Substitutions in a minibinder for YhcF

The target is the DNA-binding transcriptional regulator YhcF (GntR family) from Corynebacterium.

Target sequence: MQTQTPLFRQVARLLEDGILDGEYTPGSAVPSSIWLSSFHGINPATARRGLNELIARGILIARRGQPAIVAPDAITALVASRKEELPAALAPLIDEATRVNMTQEELLELVSRVAESRGLYAVQG

Starting binder sequence: QFILIPPSEYKRVLKKASGKKRENIEKAFDNYQKYLYEADDYLDEIMKKVDEGEEDSEEGQKLIEQLVQSVEQSQEYAQEYVEIVRNQ

Here is the predicted structure of the unmutated complex.
């Protein structure tokens, strides 16, 4: 987590997580920016900007006078973009493993164990 | 002081209510939501005025007044909802 991520992107990411976790399904409404502002204690314009970012990316569909809804392909798009972020997220882990002289094999075994403990299992086949 | 009515709470409350009370709860909640989304629309318009450098214009000021009014309307219906739910 980077403390320098702009708040509006944090709002956008919170909504993305809700979509990926099944809280907001394709075709369903997301909360208003006013609701998000009050619930999370953030500036209304910041919350609105977060929603507008997702609309601009096609993750949400704006509707005049009605709640924005999750786009039909939102999950597919979000999965793809999040997978593209994973290499950068690994960098600090790799740096630390290198400092303590872990072999690649040791690191992969550690990743497998931690992943399984958190519900991410190897695929058979 | 801002009243938030989570959708999950509303669903639980609505399941337990019947008759006229249920109808009144639905109306209050629907209006609460309606004015929240109306406020969202005004906020979006205000942000466009900010992008254009026109937030201090007469139109921008009017939009701000309309936003405040919509939020206040939403809160009045939220208070009505709370009163109906609280009364047995």
């Amino acid at each position: 987590m980077q403390t320098q991520t702009p708040l509006f992107r944090q709002v956008a990411r919170l909504l993305e997580d809700g979509i990926l976790d099944g809280e907001y399904t394709p075709g369903s409404a997301v909360p208003s920016s006013i609701w998000l502002s009050s619930f999370h204690g953030i500036n209304p314009a910041t919350a609105r900007r977060g929603l507008n970012e997702l609309i601009a990316r096609g993750i949400l569909i704006a509707r005049r006078g009605q709640p924005a809804i999750v786009a039909p392909d939102a999950i597919t798009a979000l999965v793809a973009s999040r997978k593209e972020e994973l290499p950068a997220a690994l960098a600090p882990l790799i740096d630390e493993a290198t400092r303590v002289n872990m072999t690649q094999e040791e690191l992969l075994e550690l990743v497998s164990r931690v992943a399984e403990s958190r519900g991410l299992y190897a695929v058979q086949g | 002081q801002f009243i938030l009515i989570p959708p999950s709470e509303y669903k639980r409350v609505l399941k337990k209510a019947s008759g006229k009370k249920r109808e009144n709860i639905e109306k209050a909640f629907d209006n609460y939501q309606k004015y929240l989304y109306e406020a969202d629309d005004y906020l979006d318009e205000i942000m466009k005025k900010v992008d254009e450098g026109e937030e201090d214009s007469e139109e921008g000021q009017k939009l701000i007044e309309q936003l405040v009014q919509s939020v206040e309307q939403s809160q009045e219906y939220a208070q009505e909802y709370v009163e109906i739910v609280r009364n047995q």

Every structure and every verdict on binding here comes from computation, not from measurement.

Q: In step 1, does p.Leu67Trp improve predicted binding to the target?

A: No, it makes predicted binding far worse. Leu67, in the binder's third helix, only grazes the target's Ile34, and with tryptophan there the complex cannot be modelled reliably. The large ring probably does not fit the space that leucine fills. The starting design remains the current lead.

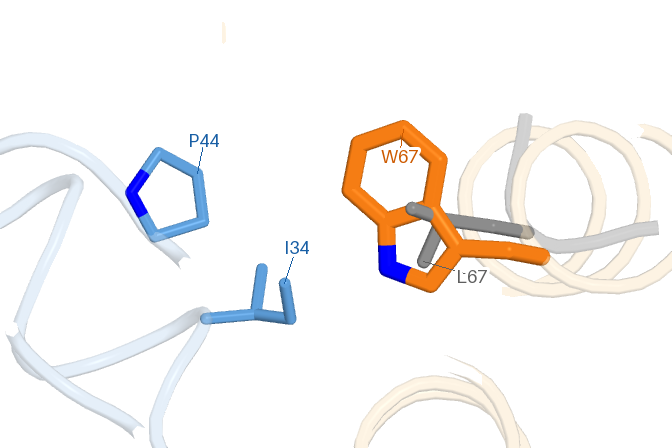
The p.Leu67Trp substitution near target Ile34 and Pro44, with the old side chain gray, the new one orange and target residues blue. Throughout, dashed lines are the polar contacts of just the one model drawn; the discussion ignores those that don't recur across predictions.

Q: For step 2, say whether p.Ile5Met raises predicted binding.

A: It doesn't; predicted binding is about flat. Ile5, in the binder's N-terminal loop, brushes the target's Trp35, and methionine does no more. Exchanging one nonpolar side chain for another seems to matter little at so light a contact. Ile5 stays.

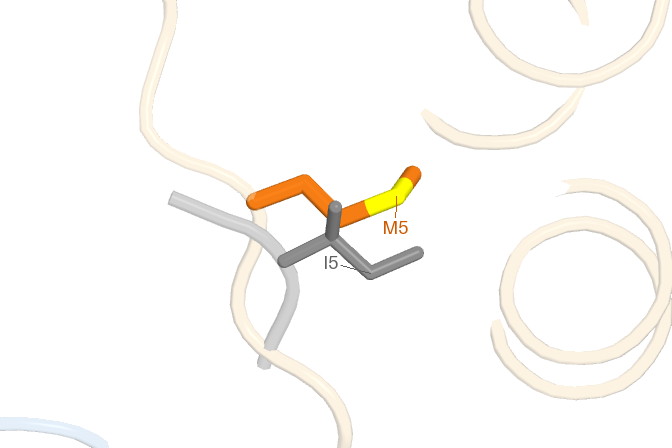
The p.Ile5Met substitution, with no target residue near enough to be drawn.

Q: Should I expect p.Leu43Met, in step 3, to boost binding?

A: No, expect a decline. Leu43, in the binder's second helix, rests against the target's Pro44 and Arg48. The methionine variant has no dependable docked structure. Methionine is also hydrophobic, but it is unbranched and more flexible, so leucine's shape may be what counts. Leu43 is kept.

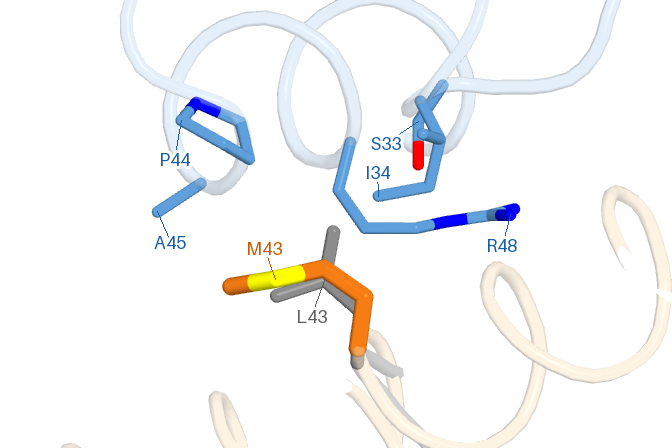
The p.Leu43Met substitution with target Ser33, Ile34, Pro44, Ala45 and Arg48.

Q: Could you estimate whether p.Leu43Val, in step 4, strengthens, weakens or preserves binding?

A: It weakens it greatly, by this estimate, and again the binder's placement is uncertain. Valine may be too short to reach the target's Pro44 and Arg48, and its branching next to the backbone is less suited to a helix. Taken with step 3, this suggests that hydrophobicity alone is not enough here. The current lead is unchanged.

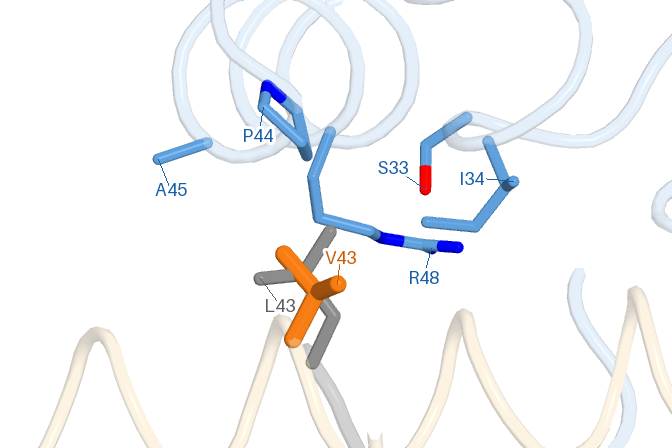
The p.Leu43Val substitution with target Ser33, Ile34, Pro44, Ala45 and Arg48.

Q: In step 5, would the p.Phe2Met variant be predicted to bind better or worse than the current lead?

A: Better, in the prediction. Phe2, in the binder's N-terminal loop, lies against the target's Ile34 and Ser38, and methionine touches the same residues. The contacts therefore do not explain the gain, though a flexible chain may settle onto this surface more easily than a rigid ring. The Met2 variant becomes the current lead.

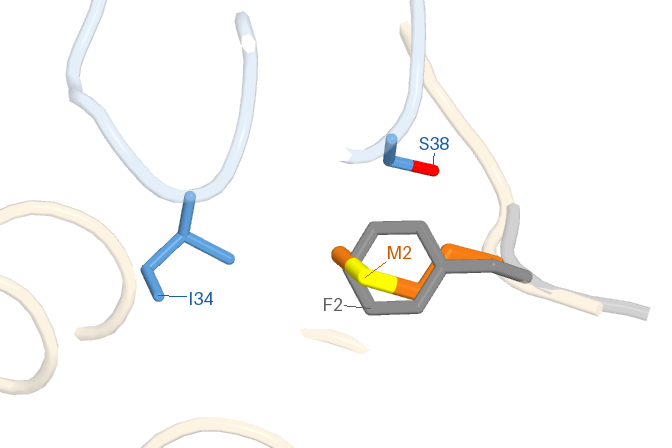
The p.Phe2Met substitution beside target Ile34 and Ser38.

Q: After p.Asp40Met/p.Asp44Ser, in step 6, is this a worse or a better binder than the current lead?

A: It is predicted to be far worse. Both aspartates sit in the binder's second helix. Asp40 nestles against the target's Ser32 and Ser33, hydrogen-bonds to Ser33 and to the backbone of Ser33 and Ile34, and forms a salt bridge with Arg48. Asp44 also pairs with Arg48 and hydrogen-bonds to the target's Asn52. The variant yields no trustworthy model of the complex. Losing the negative charges around Arg48 is a likely cause, but this step cannot divide the blame between the substitutions. Both are discarded.

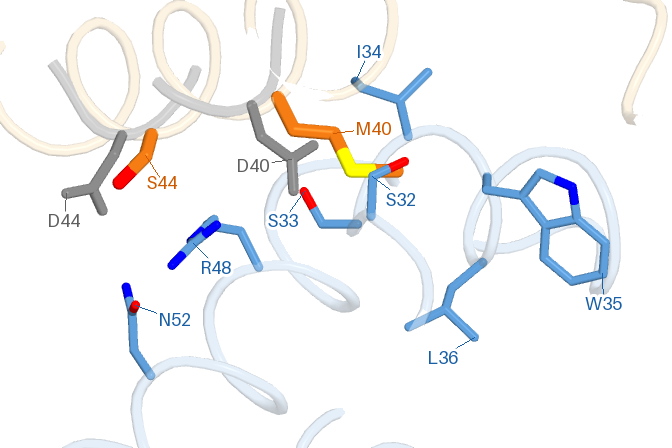
The p.Asp40Met/p.Asp44Ser variant laid onto the earlier design's pose, with target Ser32, Ser33, Ile34, Trp35, Leu36, Arg48 and Asn52.

Q: In step 7, does p.Lys34Arg/p.Asp41Glu improve predicted binding to the target?

A: Yes, predicted binding improves. Both substitutions lie in the binder's second helix and preserve charge. Neither lysine nor arginine at position 34 has a lasting target contact at this stage, while Glu41 keeps the hydrogen bond that Asp41 made to the backbone of the target's Gly65. The binder's Asp44 also now leans against the target's Arg48. The longer glutamate may let the helix sit more comfortably, but neither substitution is tested alone, so the credit is shared. Both enter the current lead.

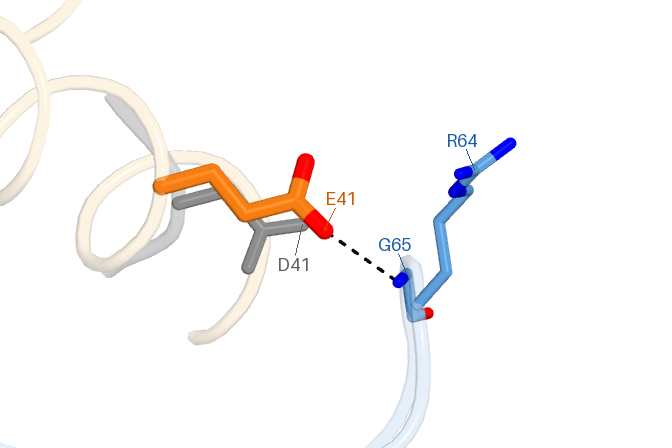
The p.Asp41Glu substitution beside target Arg64 and Gly65.

Q: For step 8, say whether p.Glu38Ile raises predicted binding.

A: It doesn't; predicted binding is essentially level. Glu38 is in the binder's second helix but makes no consistent contact with the target, and neither does isoleucine. Trading a charge for a hydrophobic group apparently gains nothing without a partner to meet it. Glu38 stays.

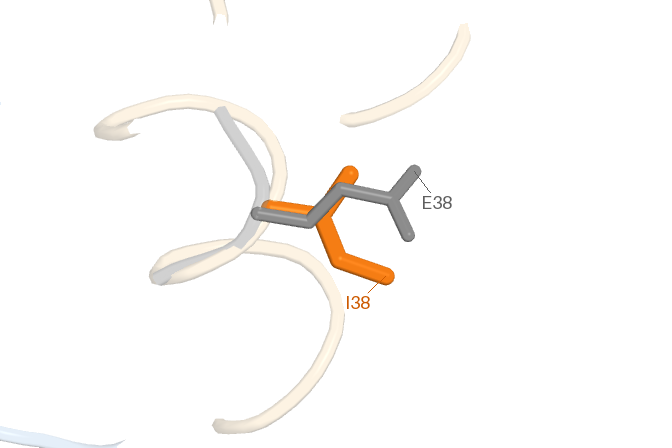
The p.Glu38Ile substitution, with no target residue within drawing range.

Q: Should I expect p.Ile5Val, in step 9, to boost binding?

A: No, expect little change. Valine is a shorter relative of isoleucine and keeps the same glancing contact with the target's Trp35. With the methionine result, this suggests that the loop position accepts nonpolar side chains of different sizes. The current lead retains Ile5.

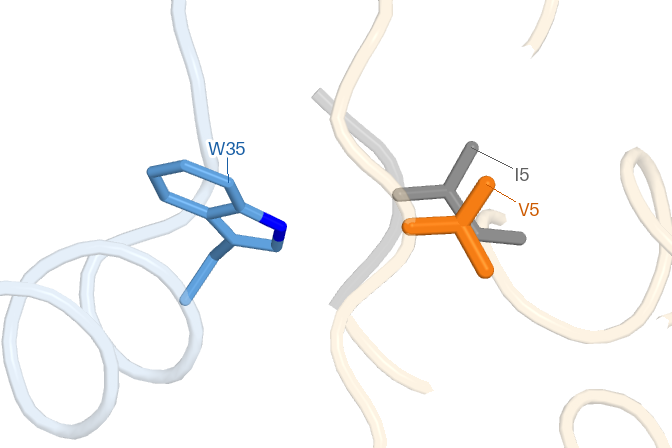
The p.Ile5Val substitution near target Trp35.

Q: What is your best estimate for p.Leu67Pro in step 10: does it strengthen, weaken or preserve binding?

A: It weakens it sharply, by this estimate. The binder's position 67 loses its faint contact with the target's Ile34. New contacts appear elsewhere, joining binder Gln33 to target Pro67, binder Asp40 to target Arg48 and binder Leu43 to target Ala45, but they do not compensate. Proline lacks the backbone NH that a helix needs and probably distorts the third helix. Since tryptophan also fares badly, Leu67 may matter mainly for the binder's own structure, and it is kept.

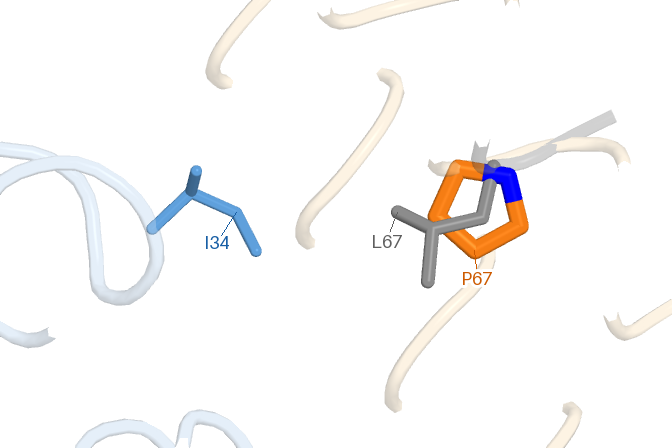
The p.Leu67Pro substitution near target Ile34.

Q: In step 11, would the p.Asp40Phe variant be expected to bind better or worse than the current lead?

A: Far worse, in the prediction, and no convincing bound arrangement emerges. Phenylalanine can neither accept the hydrogen bonds from the target's Ser33 and Ile34 nor balance the charge of Arg48, and its ring may crowd the site. The binder's Asp44 is intact this time, so replacing Asp40 is enough to cause a large loss. The substitution is dropped.

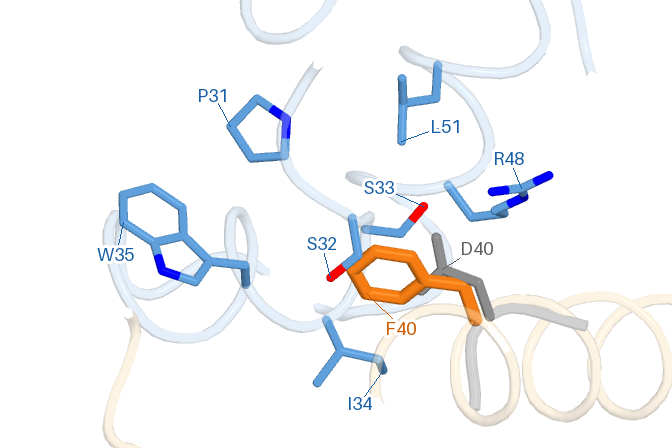
The p.Asp40Phe variant laid onto the earlier design's pose, with target Pro31, Ser32, Ser33, Ile34, Trp35, Arg48 and Leu51.

Q: After p.Asp40Leu, in step 12, is this a worse or a better binder than the current lead?

A: It is predicted to bind much worse, again without a reliable docking. Leucine is closer to aspartate in size and shape, so bulk is unlikely to be the whole problem. The target's Ser33 and Ile34 begin a helix, where exposed backbone NH groups suit a carboxylate, and its Arg48 adds a positive charge. A nonpolar side chain presumably leaves these groups unsatisfied. Asp40 stays.

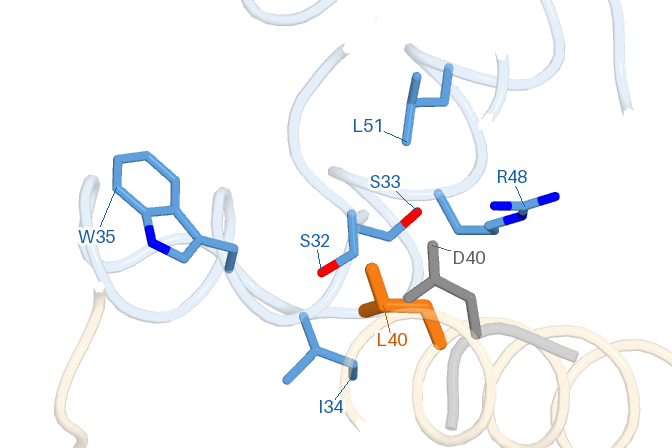
The p.Asp40Leu variant laid onto the earlier design's pose, with target Ser32, Ser33, Ile34, Trp35, Arg48 and Leu51.

Q: In step 13, does p.Ile5Thr improve predicted binding to the target?

A: No, it makes predicted binding worse. Threonine still skims the target's Trp35, but the binder's Pro6 loses its contact with that ring and the binder's Tyr32 loses its hydrogen bond to it. Met2 picks up a contact with the target's Ser38, which does not offset this. Threonine is about the size of the tolerated valine, so its polar hydroxyl may be what unsettles the loop. Ile5 is retained.

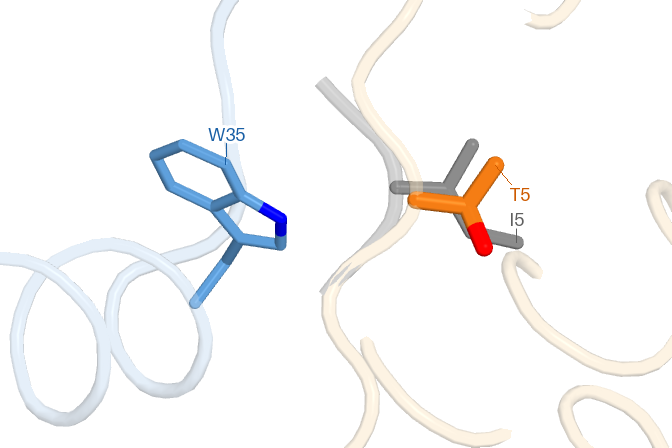
The p.Ile5Thr substitution near target Trp35.

Q: For step 14, say whether p.Met47Gln raises predicted binding.

A: It doesn't; it lowers predicted binding. Met47, in the binder's second helix, lies across the target's Ala45 and Arg48, whereas glutamine manages only a slight touch on Ala45. The side chains are similar in length, so the amide is probably a poorer match for alanine's methyl group and arginine's hydrocarbon stem. Met47 stays.

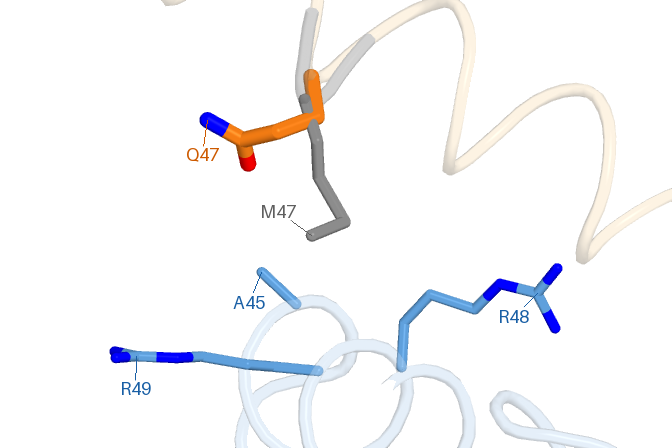
The p.Met47Gln substitution with target Ala45, Arg48 and Arg49.

Q: Should I expect p.Met2Phe, in step 15, to boost binding?

A: No, expect a decline. In the current lead, the binder's Met2 rests on the target's Ile34. The restored phenylalanine meets Ser38 instead, and the binder's Tyr37 loses contact with the target's Gln66. This agrees with step 5 and suggests that methionine adapts better to the surface around Ile34. Met2 is kept.

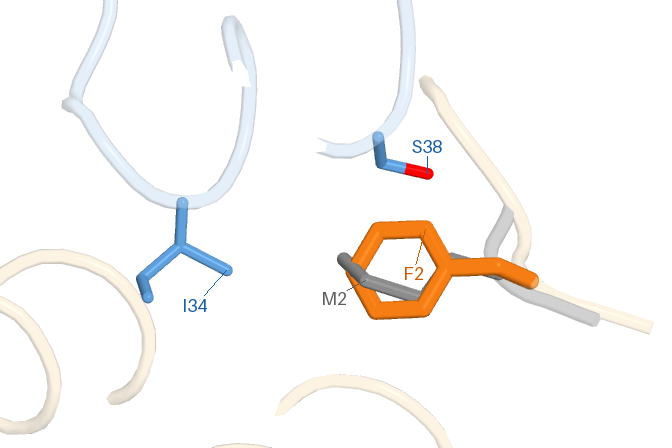
The p.Met2Phe substitution beside target Ile34 and Ser38.

Q: Could you estimate whether p.Tyr37Ala, in step 16, strengthens, weakens or preserves binding?

A: It strengthens it greatly, by this estimate. Tyr37, in the binder's second helix, hydrogen-bonds to the backbone of the target's Val30 and touches Ser32, Gln66 and Pro67. Alanine keeps only Gln66 and Pro67, but the binder's Gln33 now meets the target's Pro67, and its Asp40 presses against the target's Arg48. Those contacts also appear in step 10, so they cannot explain the gain alone. The ring may have been holding the helix away from the target, at a cost greater than its hydrogen bond repaid, and alanine also favors helices. The Ala37 variant becomes the current lead.

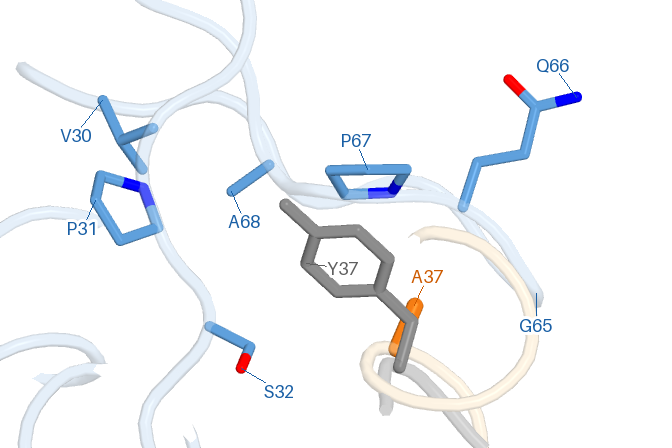
The p.Tyr37Ala substitution with target Val30, Pro31, Ser32, Gly65, Gln66, Pro67 and Ala68.

Q: In step 17, would the p.Gln33Met variant be predicted to bind better or worse than the current lead?

A: Neither; the prediction is about the same. Gln33, in the binder's second helix, sits against the target's Pro67, and so does methionine. That contact seems to depend little on whether the side chain is polar. Gln33 stays.

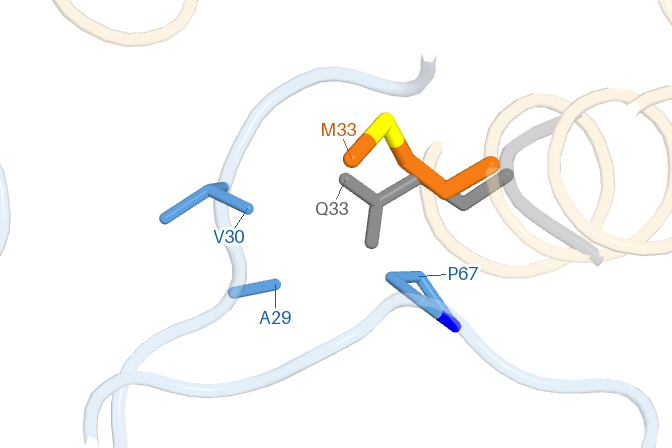
The p.Gln33Met substitution with target Ala29, Val30 and Pro67.

Q: Which design is best overall?

A: The one from step 16, carrying p.Phe2Met/p.Lys34Arg/p.Tyr37Ala/p.Asp41Glu. It is predicted to bind far better than the starting design, and its interface is modelled with confidence.

Final binder sequence: QMILIPPSEYKRVLKKASGKKRENIEKAFDNYQRYLAEADEYLDEIMKKVDEGEEDSEEGQKLIEQLVQSVEQSQEYAQEYVEIVRNQ

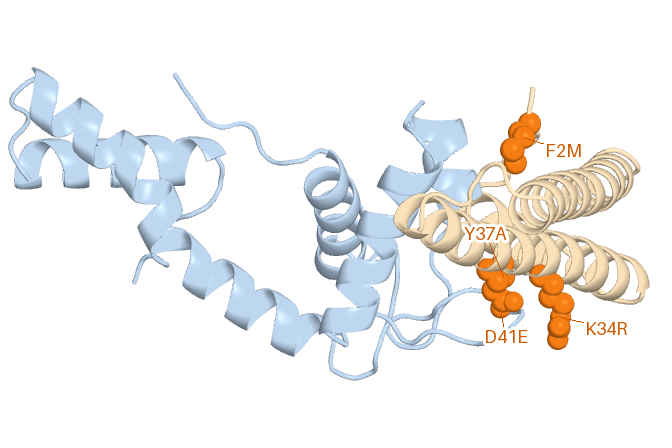
The whole final complex, with the target pale blue, the binder pale orange and the side chains that differ from the start as orange spheres.

Q: What does this target want from a binder?

A: The predictions favor a helix with acidic side chains facing the target's Arg48 and nonpolar ones close by. Binder Asp40 pairs with Arg48 and caps the target helix at Ser33 and Ile34. Asp44 reaches Arg48 and Asn52, although it is never changed alone. Leucine is preferred at binder position 43, against target Pro44 and Arg48, and methionine at 47, against Ala45 and Arg48.

Facing the target's Gly65 to Pro67 loop, the models favor a small alanine at binder position 37. Beside it, Glu41 bonds to the Gly65 backbone and Arg34 touches Gln66 in the final model, though their benefit is seen only as a pair.

The target's Ile34, Trp35 and Phe39 offer a hydrophobic patch, met by the binder's Met2, Leu4, Pro6 and Leu36, while binder Tyr32 hydrogen-bonds to Trp35. Methionine is favored over phenylalanine at binder position 2, and position 5 accepts isoleucine, valine or methionine. Positions 33 and 38 tolerate the substitutions tried.

In the binder, the predictions argue against nonpolar residues at 40, valine or methionine at 43, polar replacements at 5 and 47, a bulky tyrosine at 37, and tryptophan or proline in place of Leu67.